How does one small protein cover a greasy patch of helix while also accommodating the lysines and glutamates beside it? That was the problem posed by this site on the cryptic POLO box 1 domain of the kinase PLK4 from Xenopus laevis.

The target sequence was: TLRSIISPLNAERLKPIRQKTKNAVVSILESGEVCMEFLKEQNSQERVKEVLRISCDGNLIYVYHPNEGKGFPLVDRPPSPPENRLSYTFDSLPEKYWKKYQYAAKFIKLVRSK

The starting nanobody was: QVQLVETGGGLVQPGGSLRLSCTASGFRIILSEMHWVRQAPGKGLEWLSGIEPIDGETFYADSVKGRFTISRDNAKNTLYLQMNSLQPDDTAVYFCAKSRIGSGRRSSFYWGQGTQVTVSS

Structure prediction before any mutation:
């Protein structure tokens, strides 16, 4: 399981931040949630195609694909979760999302270290 | 407030080497997408190299691949550009840049003041 590799991330008491990478935007939201917005270039614009939205204690994960998979323009905040979002716990997160979660966890550890 | 200060420019002969430094304040380099760009006399800006936050994956323009190396020292909060095999066409003002998120795809950057590199034959 993912638990055999890492512990759930914890964003408690961290200040909001929003950071661009080549393929994603990684954020700590004012709600305390940790968010990854995965990007694809479409028509010379980067669009948000997949979002992982992770609770502050790292145990609840929403996964969704904005605008029914067509993507959403990159703006100052992540797209809101739709009613048809996928919902997982840390212990039930499918393996295809483990590397993405681990990246978020690494980001949180680096933010907290300073 | 974000501040970037480039140093290490100067006059160098063709085939020579130079290492540029960019000291950052107001943010942590390890958490940022950082770039080097240059502007030759009378020309527009040319993107040279970038380094991703966290894992530090590096990228290069074809014009400098194999000659230039981007790196960072997270403890000193400093970005570097090692430039080897310099040629007169490399003469330019070199800028350190930090990405910031704009609306849509319109990237915007925080810039340093730049450092002059002159390669004279």
């Amino acid at each position: 399981t993912l638990r055999s590799i890492i512990s759930p991330l914890n964003a408690e008491r961290l200040k909001p931040i929003r950071q661009k990478t080549k393929n994603a935007v990684v954020s700590i939201l004012e709600s305390g949630e940790v968010c990854m917005e995965f990007l694809k270039e479409q028509n010379s614009q980067e669009r948000v195609k997949e979002v992982l939205r992770i609770s502050c204690d790292g145990n609840l994960i929403y996964v969704y694909h904005p605008n029914e998979g067509k993507g959403f323009p990159l703006v100052d905040r992540p797209p809101s979760p739709p009613e048809n979002r996928l919902s997982y716990t840390f212990d039930s997160l499918p393996e295809k999302y483990w590397k993405k979660y681990q990246y978020a966890a690494k980001f949180i550890k680096l933010v907290r270290s300073k | 407030q974000v501040q970037l200060v480039e140093t290490g420019g100067g006059l160098v002969q063709p085939g020579g080497s130079l290492r540029l430094s960019c000291t950052a304040s107001g943010f942590r380099i390890i958490l940022s997408e950082m770039h080097w760009v240059r502007q030759a006399p009378g020309k527009g800006l040319e993107w040279l190299s970038g380094i991703e936050p966290i894992d530090g994956e590096t990228f290069y323009a074809d014009s400098v691949k194999g000659r230039f190396t981007i790196s960072r020292d997270n403890a000193k909060n400093t970005l570097y550009l090692q430039m080897n095999s310099l040629q007169p066409d490399d003469t330019a003002v070199y800028f350190c840049a930090k990405s910031r998120i704009g609306s849509g795809r319109r990237s915007s950057f925080y810039w340093g003041q730049g450092t002059q590199v002159t390669v004279s034959s």

Numbering runs sequentially along each chain, without an antibody scheme. Every structure and binding outcome here was predicted by computer, and none was measured.

At the start, the nanobody's CDR1 residues I30 and L31 and CDR2 residue I54 lay against the target helix, where binder D55 paired with target K106. From CDR3, I101 rested on the target's strands. Each design was made from the best so far, which we will call the reference, and compared with it.

## Design 1: I54V and R105G

I54V with R105G made predicted binding stronger, and both were carried forward. Valine, one carbon smaller, kept isoleucine's contacts with target Y103, K106, F107 and L110. In CDR3, R105 had only grazed target Q45 and E46, whereas glycine formed a backbone hydrogen bond with target L74. Either substitution could have supplied the gain.

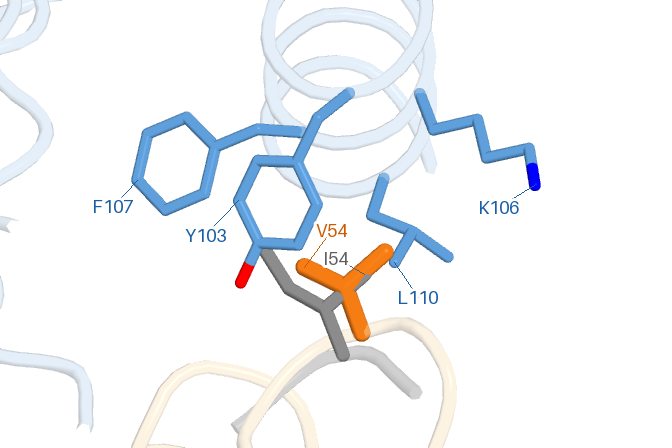
I54V is shown beside target Y103, K106, F107 and L110, with the old side chain gray, the new one orange and target residues blue. In every panel, a dashed line is a polar contact in that particular model; a bond that most other predictions lack is treated as absent in the text.

## Design 2: P53E and G105D

Next came P53E with G105D, and predicted affinity fell sharply. Binder P53 had rested against target T21, and G105 had bonded to target L74, but now the nanobody could not be placed reliably. Replacing proline and glycine may have disturbed both loops' shapes.

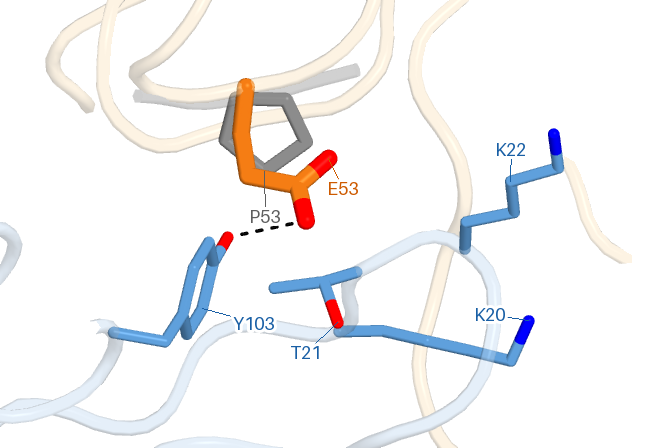
P53E is shown with target K20, T21, K22 and Y103.

## Design 3: I30V

The I30V form was predicted to perform on a par with the reference, which stayed in place. Both side chains touched target L110, suggesting that isoleucine's extra carbon added little.

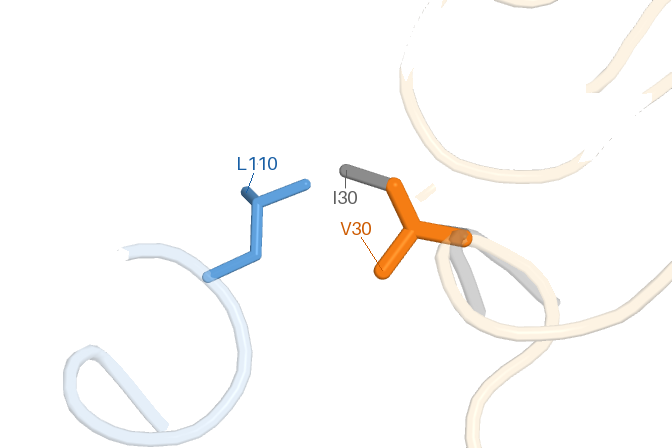
I30V is shown beside target L110.

## Design 4: L31N and G104T

When L31N and G104T were modeled, they appeared to impair binding severely, leaving no trustworthy pose. Binder L31 had nestled against target F107 and V111, while G104 skimmed target L74. A polar amide probably suited that oily patch poorly, though threonine might also have strained CDR3.

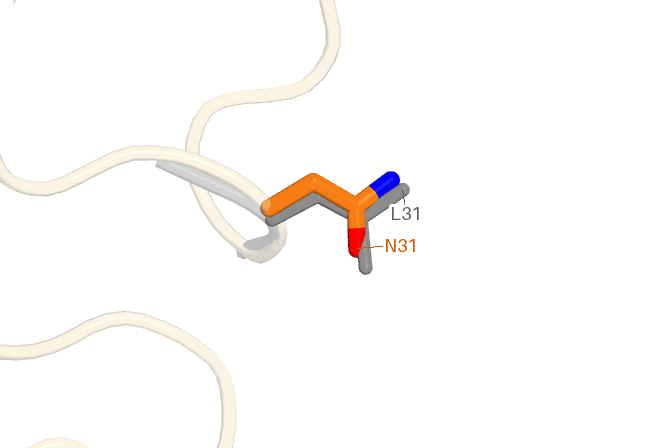
L31N is shown with the old binder overlaid on the new pose.

## Design 5: E52M

E52M made computed binding weaker. In CDR2, glutamate had both leaned on target K22 and hydrogen-bonded to its backbone. Methionine kept only the packing, so the missing polar bond was a plausible cause, although contacts also shifted elsewhere.

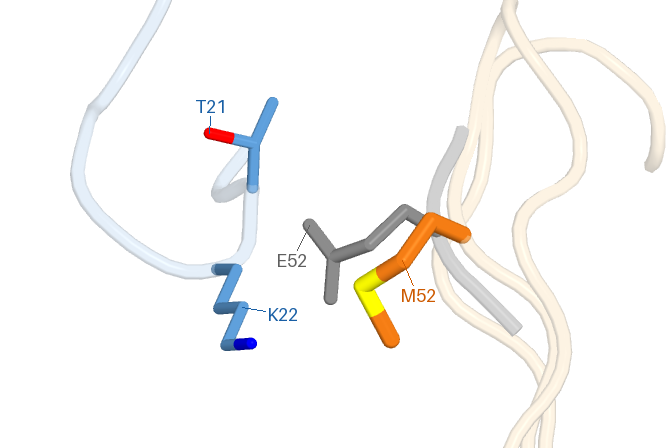
E52M is shown with target T21 and K22.

## Design 6: I30V and G102S

With I30V and G102S, predicted affinity held steady, and neither was kept. Valine again met target L110. In CDR3, G102 had lacked a stable partner and serine merely brushed target L74, apparently too lightly to matter.

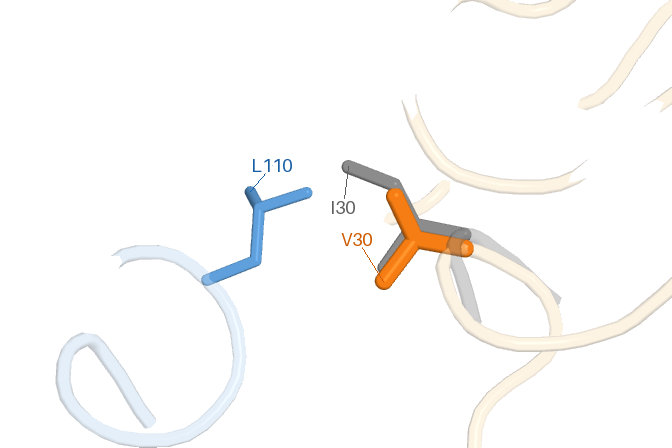
I30V is shown next to target L110.

## Design 7: S32L and E33D

The form carrying S32L and E33D was predicted to perform far worse than the reference. In CDR1, S32 had lightly touched target Q19, and E33 target K20, T21 and K22. With no dependable new pose, those faint contacts left the large loss unexplained.

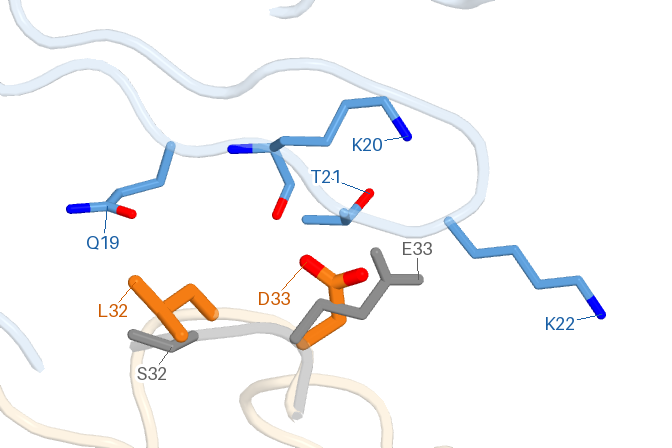
S32L and E33D are shown with target Q19, K20, T21 and K22.

## Design 8: V54F and I101W

Modeled together, V54F and I101W appeared to damage binding badly, and the pose became uncertain. Binder V54 had fitted against the target helix, and I101 against target R18, K20, V25 and L74. Aromatic rings may have been too bulky for either spot, or both.

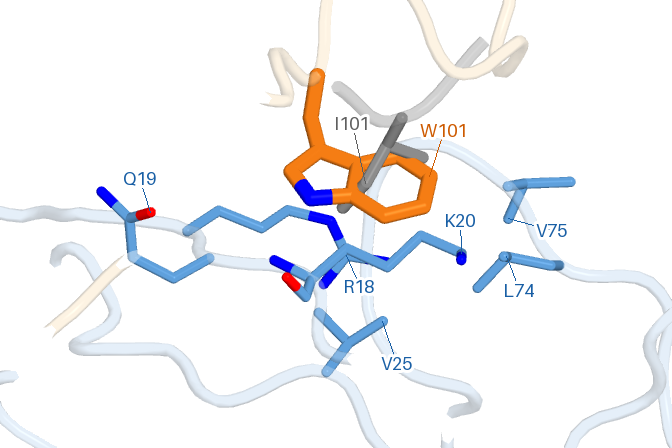
I101W is shown with target R18, Q19, K20, V25, L74 and V75.

## Design 9: S107R

S107R strengthened predicted binding and entered the reference. This CDR3 serine had hydrogen-bonded to target E46, which arginine scarcely touched, so the contacts did not explain the gain. Longer-range attraction between opposite charges was one possibility.

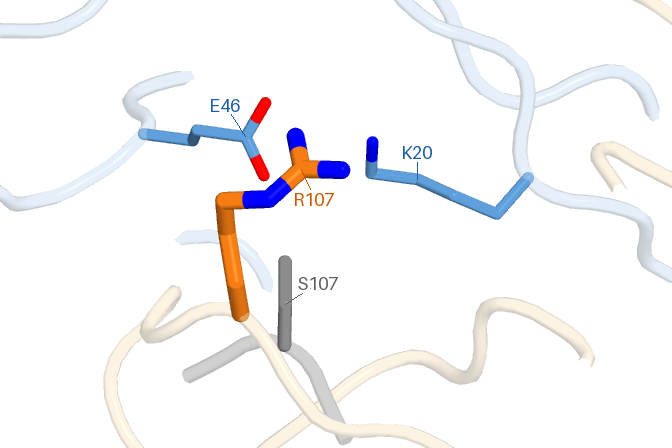
S107R is shown with target K20 and E46.

## Design 10: P53T

After P53T, expected affinity was maintained, and the reference stood. Threonine lay against target T21 as proline had, suggesting that the ring was dispensable. Nearby, binder E52 traded its contacts with target K22 for a hydrogen bond to target Y103.

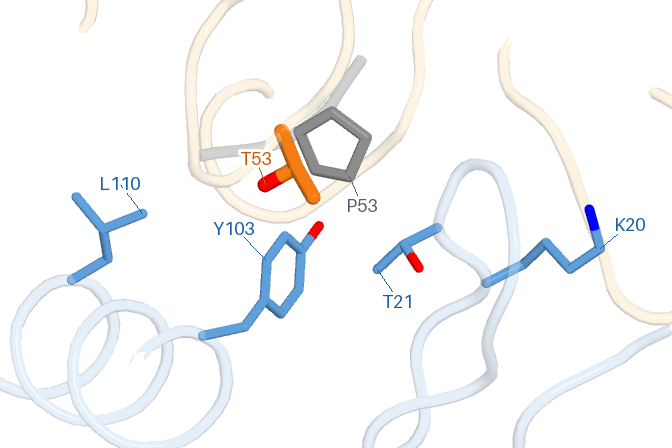
P53T is shown with target K20, T21, Y103 and L110.

## Design 11: V54L

The V54L form fared worse than the reference in the prediction. Leucine reached the same target residues, Y103, K106, F107 and L110, so its partners offered no explanation. Compact valine may simply have matched the helix surface better.

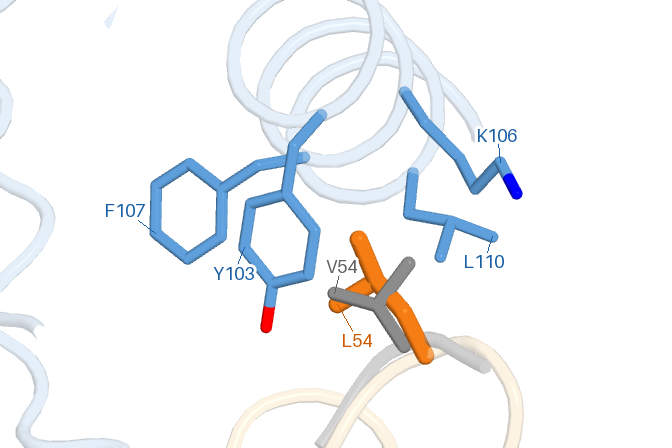
V54L is shown against target Y103, K106, F107 and L110.

## Design 12: G105R

Modeling G105R appeared to leave binding unaffected, so glycine stayed. By now G105 only skirted target E46 and L74, while the restored arginine settled against target Q45. This hinted that I54V had mattered more in the first design, though the background had since changed.

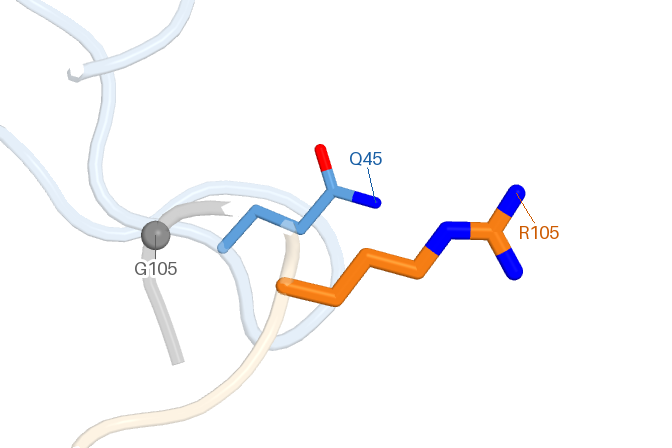
G105R is shown near target Q45, with the old binder overlaid on the new pose.

## Design 13: L31V and I101M

L31V with I101M weakened predicted binding. Binder V31 retained target F107 and V111 and added L110, while binder M101 kept target R18, K20 and L74 but lost V25. Both positions remained hydrophobic, pointing to shape as the problem at one or both.

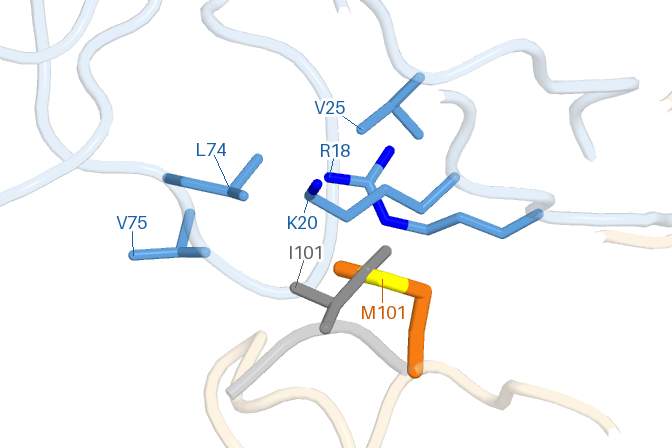
I101M is shown with target R18, K20, V25, L74 and V75.

## Design 14: E33S and I101V

Then came E33S with I101V. Predicted affinity improved, and both joined the reference. Serine, like glutamate, hardly engaged target K20, T21 and K22. Valine released target R18 but held K20, V25 and L74.

Elsewhere, binder S99 and R107 gained packing against target K20 and E46, respectively, and the binder's G104 backbone bonded to target Q45. Smaller side chains may have let CDR3 settle, but neither substitution was tested alone.

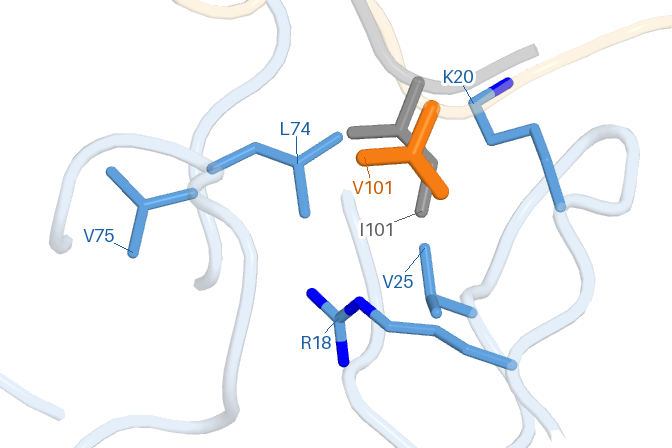
I101V is shown with target R18, K20, V25, L74 and V75.

## Design 15: S99E and G102S

The S99E and G102S form was predicted to roughly match the reference and was not adopted. At CDR3 position 99, glutamate kept serine's packing and added a salt bridge to target K20, but approached the like charge of target E46. Binder R107 lost its salt bridges to target E41 and E46, perhaps canceling the benefit. Binder position 102 still only grazed target L74.

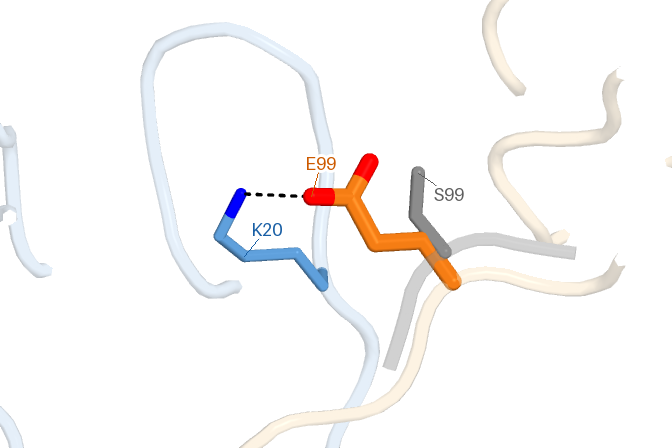
S99E is shown beside target K20.

## Design 16: I30V and D55N

In the model, I30V with D55N appeared to impair binding. Valine still met target L110, but neutral asparagine gave up the salt bridge to target K106 and only brushed Y103. Binder R107 also lost hold of target E46. Because I30V had been harmless earlier, D55N was the likelier cause.

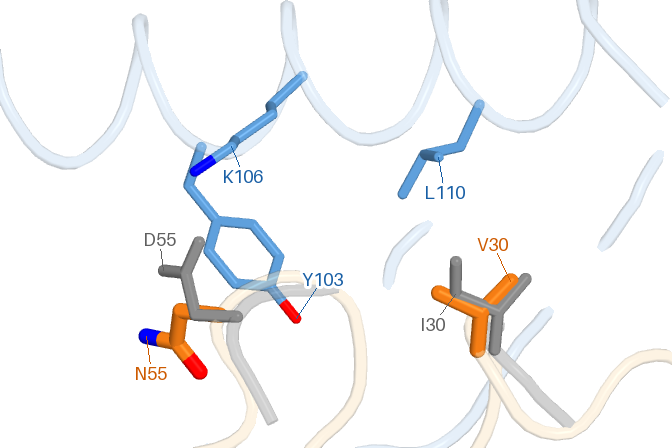
I30V and D55N are shown with target Y103, K106 and L110.

## Design 17: S33Q and R107G

S33Q with R107G made predicted binding about the same, and neither was retained. Glutamine packed against target K20 and T21, which serine had hardly reached, while glycine surrendered arginine's salt bridges to target E41 and E46. The gain may have offset the loss.

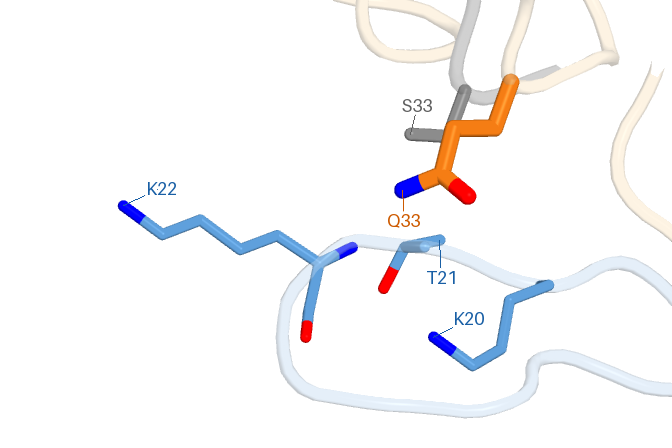
S33Q is shown with target K20, T21 and K22.

## The final design

Design 14 was the best overall, carrying E33S, I54V, I101V, R105G and S107R. It was predicted to bind far better than the start, with moderate confidence in its interface.

Its sequence was: QVQLVETGGGLVQPGGSLRLSCTASGFRIILSSMHWVRQAPGKGLEWLSGIEPVDGETFYADSVKGRFTISRDNAKNTLYLQMNSLQPDDTAVYFCAKSRVGSGGRRSFYWGQGTQVTVSS

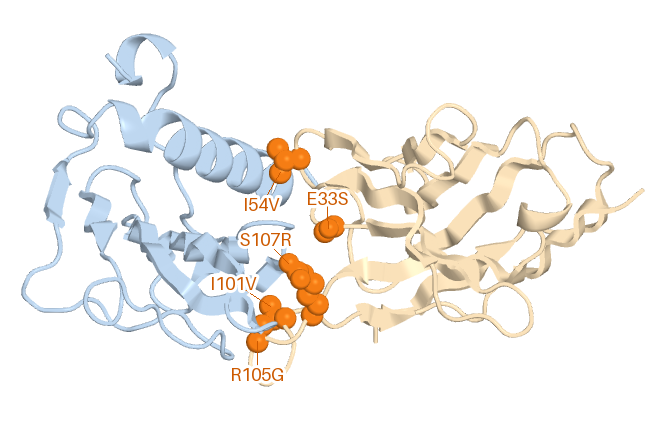
The final complex is shown with the target pale blue, the binder pale orange and the substituted side chains as orange spheres.

So what did this target want? Against its helix, the predictions favored modest aliphatic side chains on the binder: isoleucine or valine at 30, leucine at 31 and valine at 54. Beside these they favored acids, with binder E52 bonding to the backbone of target K22 and binder D55 pairing with target K106.

In CDR3, they favored valine at 101 against target K20, V25 and L74, at least alongside serine at CDR1 position 33. Arginine at 107 suited target E41 and E46, though glycine was tolerated together with S33Q.

The predictions argued against lengthening binder V54 or removing those CDR2 acids. Less certainly, because the substitutions came in pairs, they also discouraged aromatic bulk at binder positions 54 and 101, a polar residue at 31, new acids at 53 and 105, and S32L combined with E33D.